Mutating an antibody against a bacterial DUF5615 protein

The starting design is an antibody Fv whose heavy and light variable domains both rest on the target, a bacterial DUF5615 domain-containing protein.

Target: MKVLLDVGVSPRLRRPLREQLGVVAVESAELHNWGSLRDDELLAAAKRGGFTAFVTTDKRMAAEQPHAPVAIIAVDHGTRAGLVAGAAGIAEAIRSTRPGEHRLVPIARVRR

Starting design: VH: EVQLVQSGAEVKKPGDSLKISCKGSGYDVLKYYLGWVRQKPGKGLEWMGIIYPGDSFTRYSPSSLGQVSISVDKSISTAYLQWSSLKASDTAMYYCARRQELPRRGDNPSGKQYWGQGTLVTVSS VL: QSVLTQPPSVSAAPGQKVTISCSGSNSNNDFFGFSWYQQLPETAPKLLIYENNKRASGIPDRFSGSKSGTSATLGITGLQTGDEADYYCGTSHIKKPGRVFGTGTKVTVL

Computed backbone of the complex, before any changes:
Amino acid sequence: MKVLLDVGVSPRLRRPLREQLGVVAVESAELHNWGSLRDDELLAAAKRGGFTAFVTTDKRMAAEQPHAPVAIIAVDHGTRAGLVAGAAGIAEAIRSTRPGEHRLVPIARVRR
Amino acid sequence: EVQLVQSGAEVKKPGDSLKISCKGSGYDVLKYYLGWVRQKPGKGLEWMGIIYPGDSFTRYSPSSLGQVSISVDKSISTAYLQWSSLKASDTAMYYCARRQELPRRGDNPSGKQYWGQGTLVTVSS
Amino acid sequence: QSVLTQPPSVSAAPGQKVTISCSGSNSNNDFFGFSWYQQLPETAPKLLIYENNKRASGIPDRFSGSKSGTSATLGITGLQTGDEADYYCGTSHIKKPGRVFGTGTKVTVL
């Protein structure tokens, strides 16, 4: 299992997500300079890179890619604190979502 | 006014240790990848590695892995490139560079890239 | 390791046009997001072109970029004496982090 974090998903999710999923590679698209790719190019690159899941804040992308070669996990909130606090829910979505499927994961807003 | 300010030139001997610095200002240093690029005398540019200062995640080029260490001190917004034992072949100009701002679905609002002024490292007997 | 090959030098008179090629040795078209950098003597590199053909902020339109397959081209029209510098292409490889830089081209204004 290898997980890709989209641009806009804080790389600080890397460690909490690995704690939930075990021995798993979690990498950011920005590390690979993939932030400039079109959505279809990005998903194809993820598949070629051995990624099985893609975490993004772009809910539209998840709906528009019904046959994506990787599982798409859309989060409704991209803040560092929200993502870290929601890592267990994101990990569960990753475990239960197959390539060509997508899942929306609600992320609690950090209160004041 | 994003700025990357590097430490001054160094003259060293083979076997010496060295730590050079790159201080970022004018932006949130913890949120942007920072890369190191070297240029040996009379040669082109070579990517050495990259760090995410927010969590100290690093990745090295094959030629740099095990040869140099990249680190950050978050409290002073400063990244470092460090050798435990310099070689004559380490003689080069060293640049830090902040990665270009990420596009938003084919949109790149600044078109800017930020480089430090360079640190010349000379290693000779 | 992937290599981006550029001509070692090009030259032309003031006012003329030069082009600089940047070619990858990889036949499967894994390079994307070509950039071009100008390095004046004793200075840090300066971004001219990013994402194949977009000019960086403050770069005049006499600088242009294009991409075809695994190759990229920088064009400079209206050549000026201040354009005498080293020029590097840079790109990303889809499977590797970091930047891959070209071998560099010295532009000489005659």

Antibody residues carry H: (heavy) or L: (light), while unprefixed residues belong to the target. Numbering is sequential along each chain. All structures and binding effects here are computed, and none has been tested experimentally.

CDR-H2 lies against the target's helical P11, R12 and R14, and CDR-H3 reaches V7, E30, S36 and an acidic patch. The light chain covers N33, W34, L37, A45 and R48. Each design is made from, and compared with, the template, meaning the best design so far.

Q: What's the predicted binding verdict on H:R105V?

A: Unfavorable: weaker binding. This CDR-H3 arginine forms salt bridges with D6, D39 and D58, whereas valine only grazes V7. A short, neutral side chain probably leaves that acidic patch without a partner.

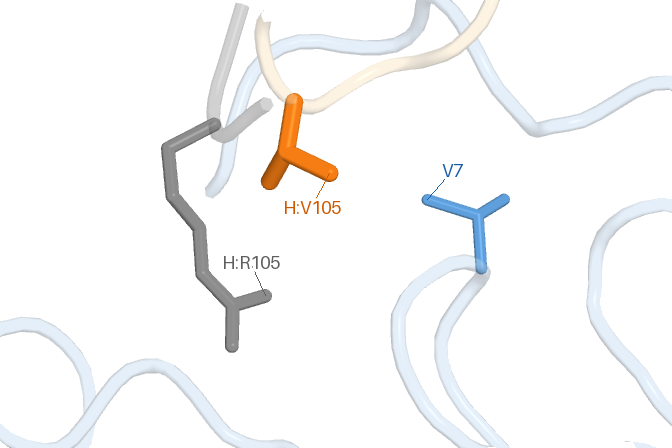
H:R105V near target V7, with the old binder laid onto the new pose; old side chains are gray, new ones orange and target residues blue. These views use one predicted model apiece and draw its polar contacts as dashes; a bond that most other predictions lack is treated as absent in the text.

Q: Is H:F57W bad news for predicted binding?

A: Yes, very bad news. The CDR-H2 phenylalanine packs against R14 and L31, but with tryptophan the antibody cannot be placed reliably. The larger ring may not fit, though no dependable contacts confirm this.

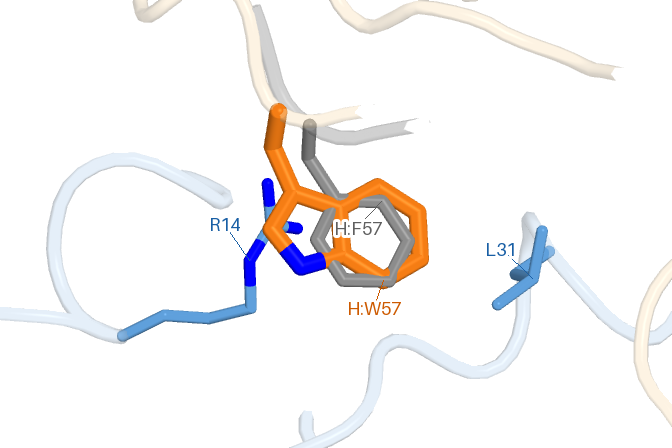
H:F57W with target R14 and L31.

Q: Is predicted binding gained or reduced with H:Y52F?

A: Greatly reduced. The CDR-H2 tyrosine rests on P11, and removing just its hydroxyl leaves the pose uncertain. Its contacts do not explain so large an effect.

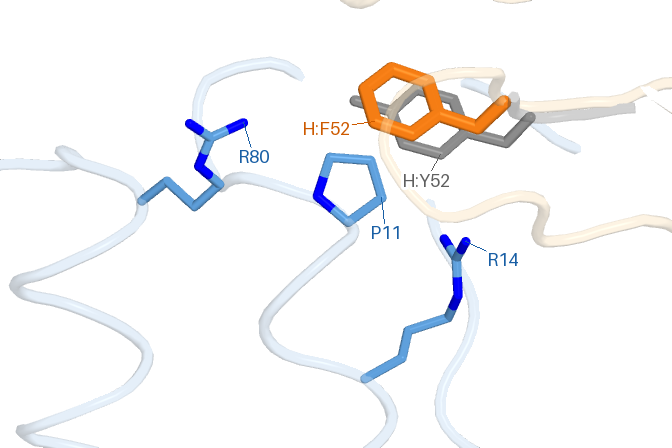
H:Y52F with target P11, R14 and R80.

Q: What's the modeled verdict on H:F57E?

A: Favorable: stronger binding. Glutamate gives up the ring's contact with L31, still packs on R14, and forms salt bridges with R14 and R18. Nearby H:D55 picks up R15, although H:Y33 loses its hydrogen bond to S28. Negative charge appears to suit this arginine-rich helix. This design becomes the template.

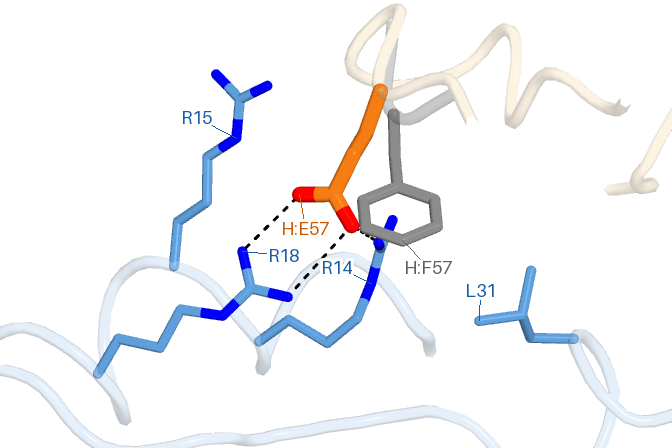
H:F57E with target R14, R15, R18 and L31.

Q: Does L:F32V spell bad news for computed binding?

A: No, it's good news. In CDR-L1, phenylalanine touches L37, A45 and R48, while valine touches W34, L37 and A45. Elsewhere, H:R59 gains a salt bridge with E27, L:Y50 meets S36 and L:E51 meets L37. The smaller hydrophobic group may let the antibody settle closer. The template now carries this mutation too.

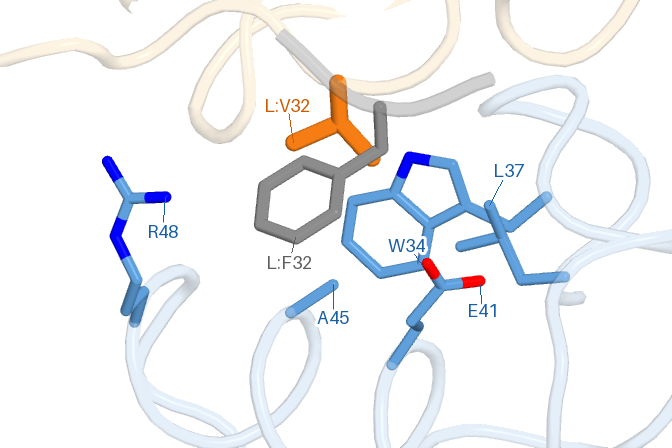
L:F32V with target W34, L37, E41, A45 and R48.

Q: Is modeled binding gained or reduced with L:P97V?

A: Neither; it's about unchanged. Both residues pack on L31 from CDR-L3, so either small nonpolar side chain seems adequate. The template keeps proline.

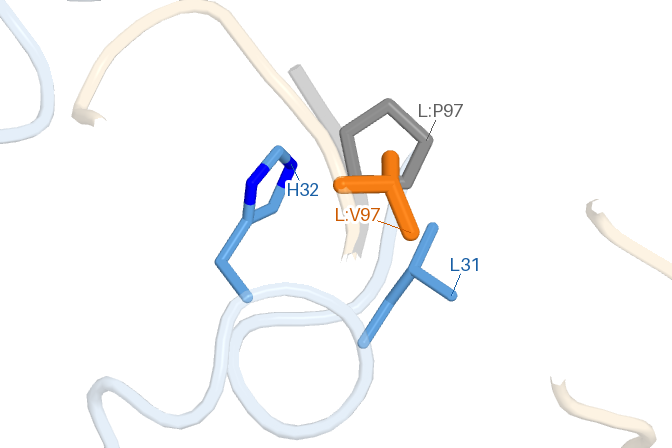
L:P97V with target L31 and H32.

Q: What's the predicted verdict on H:Y33R/H:R99K?

A: Unfavorable: much weaker binding. In the template, H:Y33 of CDR-H1 covers S28, E30 and L31, and H:R99 of CDR-H3 only brushes E30, L31 and N33. The mutant has no trustworthy pose. Losing the ring may matter, but neither mutation can be singled out.

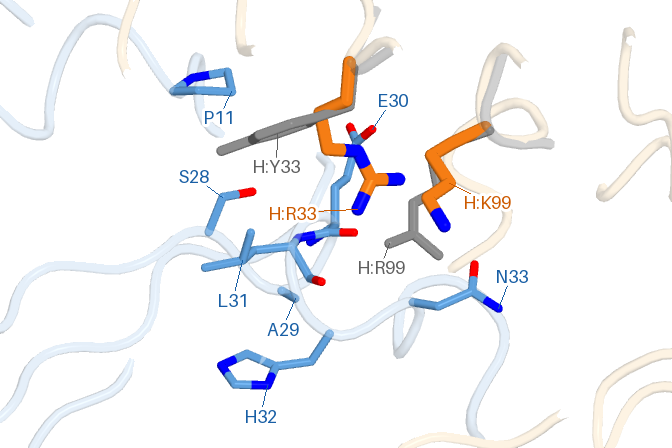
H:Y33R/H:R99K laid onto the earlier design's pose, with target P11 and S28 through N33.

Q: May I ask whether H:G54E is bad news for predicted binding?

A: No, neither good nor bad. The CDR-H2 glycine hydrogen-bonds to R12 through its backbone. Glutamate packs on R12 and forms salt bridges with R12 and R80, but H:E57 stops packing on R14. That loss, or the cost of stripping water from charges, may offset the gain. Glycine stays.

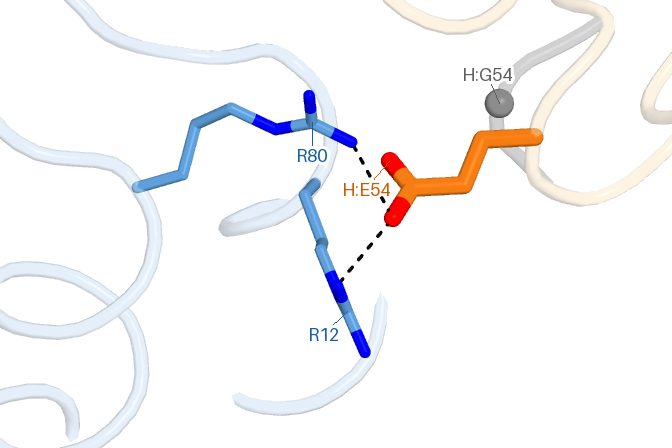
H:G54E with target R12 and R80.

Q: Is computed binding gained or reduced with H:Y33L?

A: Reduced. Leucine keeps the tyrosine's contacts with E30 and L31 but misses S28. The H:R59 salt bridge with E27 and the packing of H:E57 on R14 also go. The broad ring probably fills this spot better.

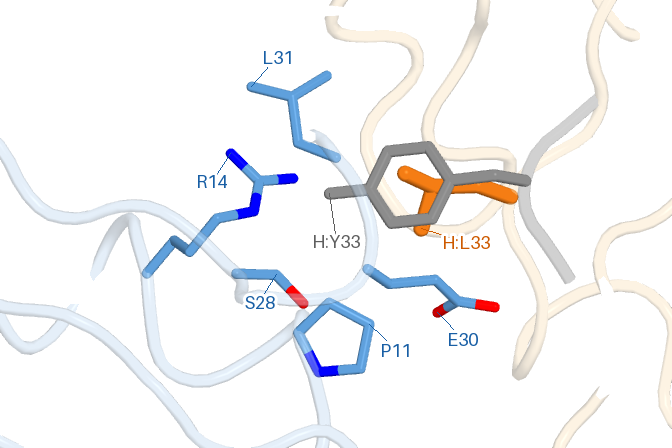
H:Y33L with target P11, R14, S28, E30 and L31.

Q: What's the modeled verdict on H:E101Y/L:I94V?

A: Favorable: stronger binding. In CDR-H3, a glutamate with no lasting contact becomes a tyrosine that packs on V7, E30, G35 and S36. In CDR-L3, valine meets W34, A45 and R48 just as isoleucine does, and L:K96 gains a backbone hydrogen bond to H32. The tyrosine's added surface is a plausible cause, but neither mutation is tested alone. Both enter the template.

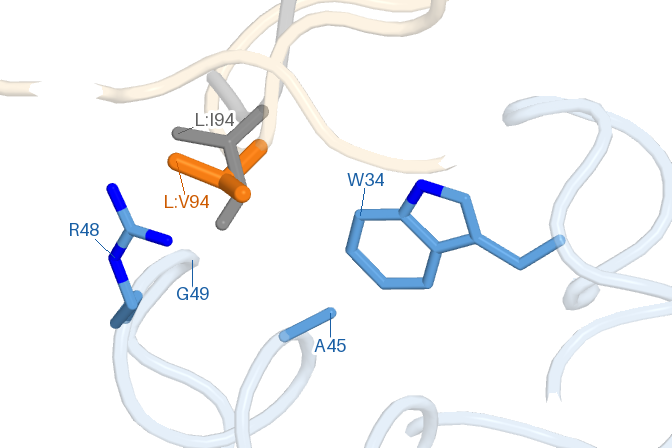
L:I94V with target W34, A45, R48 and G49.

Q: Is H:Y52S bad news for expected binding?

A: Yes, very bad news. Tyrosine now packs on P11 and R12, whereas serine hardly reaches P11. H:Y33 loses P11 and H:D55 loses R15, and a new salt bridge from H:R99 to E30 does not compensate. Since phenylalanine also fares poorly, this position seems to need both ring and hydroxyl.

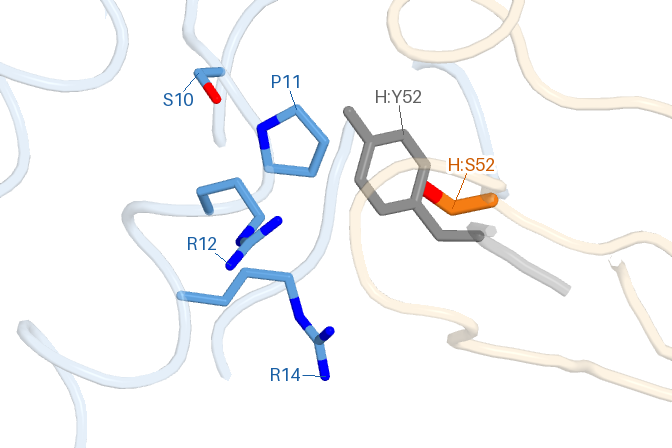
H:Y52S with target S10, P11, R12 and R14.

Q: Is predicted binding gained or reduced with L:D30N?

A: Neither; it's essentially unchanged. The CDR-L1 aspartate forms a salt bridge with R48, which asparagine only skims. That bridge apparently adds little, perhaps because water competes for it. The template keeps aspartate.

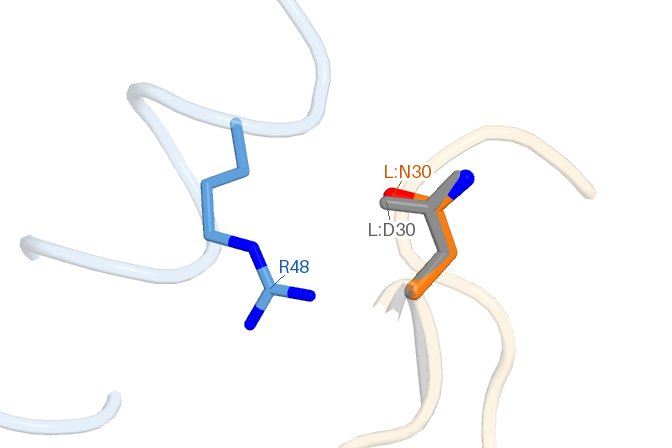
L:D30N with target R48.

Q: What's the computed verdict on H:E57K/L:G98A?

A: Unfavorable: much weaker binding. H:E57 pairs with R14 and R18, while the backbone of L:G98 in CDR-L3 hydrogen-bonds to L31 and N33. With both replaced, the pose is unreliable. Lysine could repel the arginines, and alanine could crowd the close backbone approach, but their effects cannot be separated.

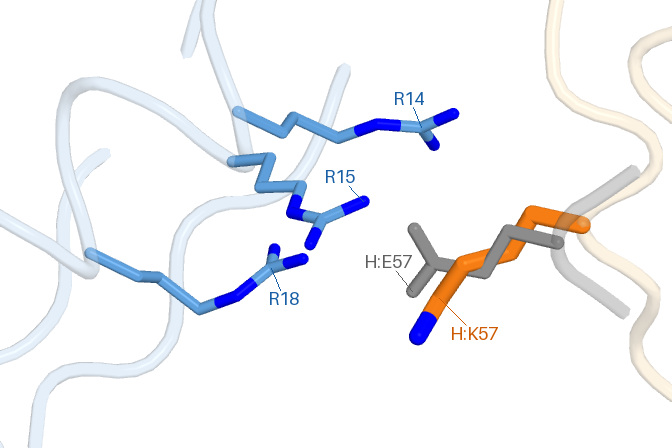
H:E57K with target R14, R15 and R18.

Q: Would H:I50W be bad news for modeled binding?

A: Yes, it's bad news. The CDR-H2 isoleucine scarcely meets L31, and tryptophan packs against it. However, L:V32 loses W34, and the backbone hydrogen bonds from L:K96 to H32 and L:G98 to L31 disappear. The bulky ring may nudge the light chain out of place.

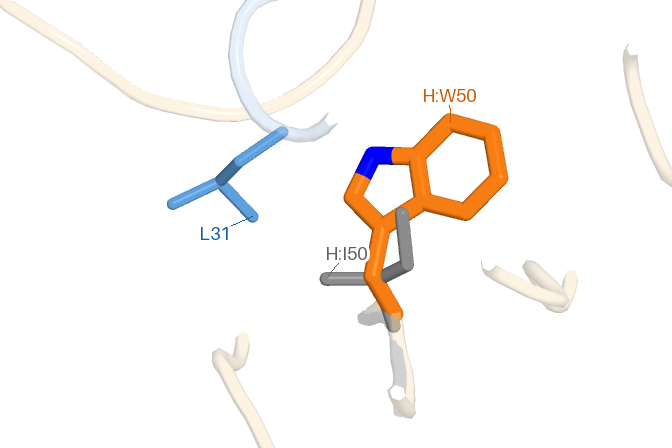
H:I50W with target L31.

Q: Is expected binding gained or reduced with H:P109L/L:D30W?

A: Neither; it's about the same. The CDR-H3 proline packs on S36, while leucine finds no consistent partner. Tryptophan gives up the R48 salt bridge for a glancing contact, and H:Y101 picks up N33. The lost contacts look dispensable, though opposing effects could cancel. Neither mutation is kept.

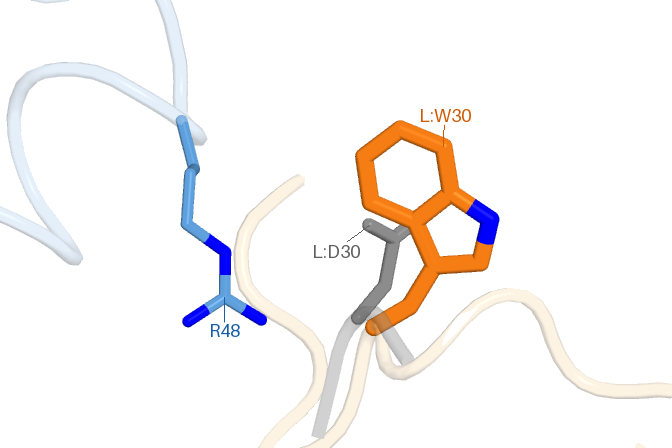
L:D30W with target R48.

Q: What's the predicted verdict on L:E51S?

A: Indifferent: no real change. The CDR-L2 glutamate packs on S36 and L37 and hydrogen-bonds to the R38 backbone, but sits near the like-charged E41. Serine instead bonds to the S36 backbone, and L:N52 bonds to E41. Relieved repulsion may balance lost packing. The template stands.

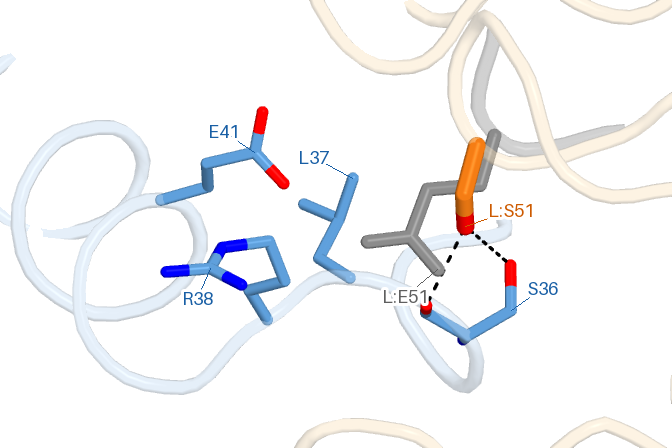
L:E51S with target S36, L37, R38 and E41.

The best design overall carries H:F57E/H:E101Y/L:F32V/L:I94V. It has a confidently modeled interface and is predicted to bind far better than the start.

Final design: VH: EVQLVQSGAEVKKPGDSLKISCKGSGYDVLKYYLGWVRQKPGKGLEWMGIIYPGDSETRYSPSSLGQVSISVDKSISTAYLQWSSLKASDTAMYYCARRQYLPRRGDNPSGKQYWGQGTLVTVSS VL: QSVLTQPPSVSAAPGQKVTISCSGSNSNNDFVGFSWYQQLPETAPKLLIYENNKRASGIPDRFSGSKSGTSATLGITGLQTGDEADYYCGTSHVKKPGRVFGTGTKVTVL

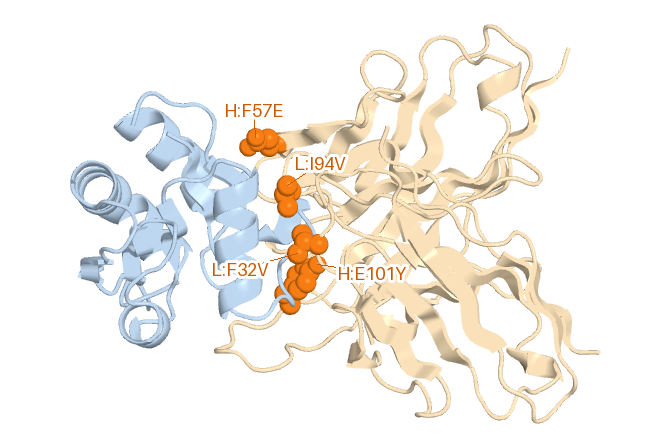
The final complex, with the target pale blue, the antibody pale orange and side chains that differ from the start as orange spheres.

So what does this target want? The predictions favor acidic side chains facing its arginine-rich helix, with H:E57 meeting R14 and R18 and H:D55 meeting R14 and R15. They favor tyrosine at H:52 against P11 and R12, and at H:33 against P11, S28 and E30. Arginine is preferred to valine at H:105, where it finally pairs with D58 and E64.

On the light chain, the models favor a compact hydrophobic residue at L:32 against W34 and L37, with CDR-L3 close enough for backbone hydrogen bonds to L31, H32 and N33. Tyrosine at H:101 and valine at L:94 are supported only as a pair. Changes tried at L:30, L:51, L:97 and H:54 make little predicted difference.

The predictions argue against tryptophan at H:50 or H:57, against replacing the H:33 or H:52 tyrosines and, less certainly, against lysine at H:57 or alanine at L:98. An added contact is no guarantee of stronger predicted binding, especially when neighboring contacts are lost.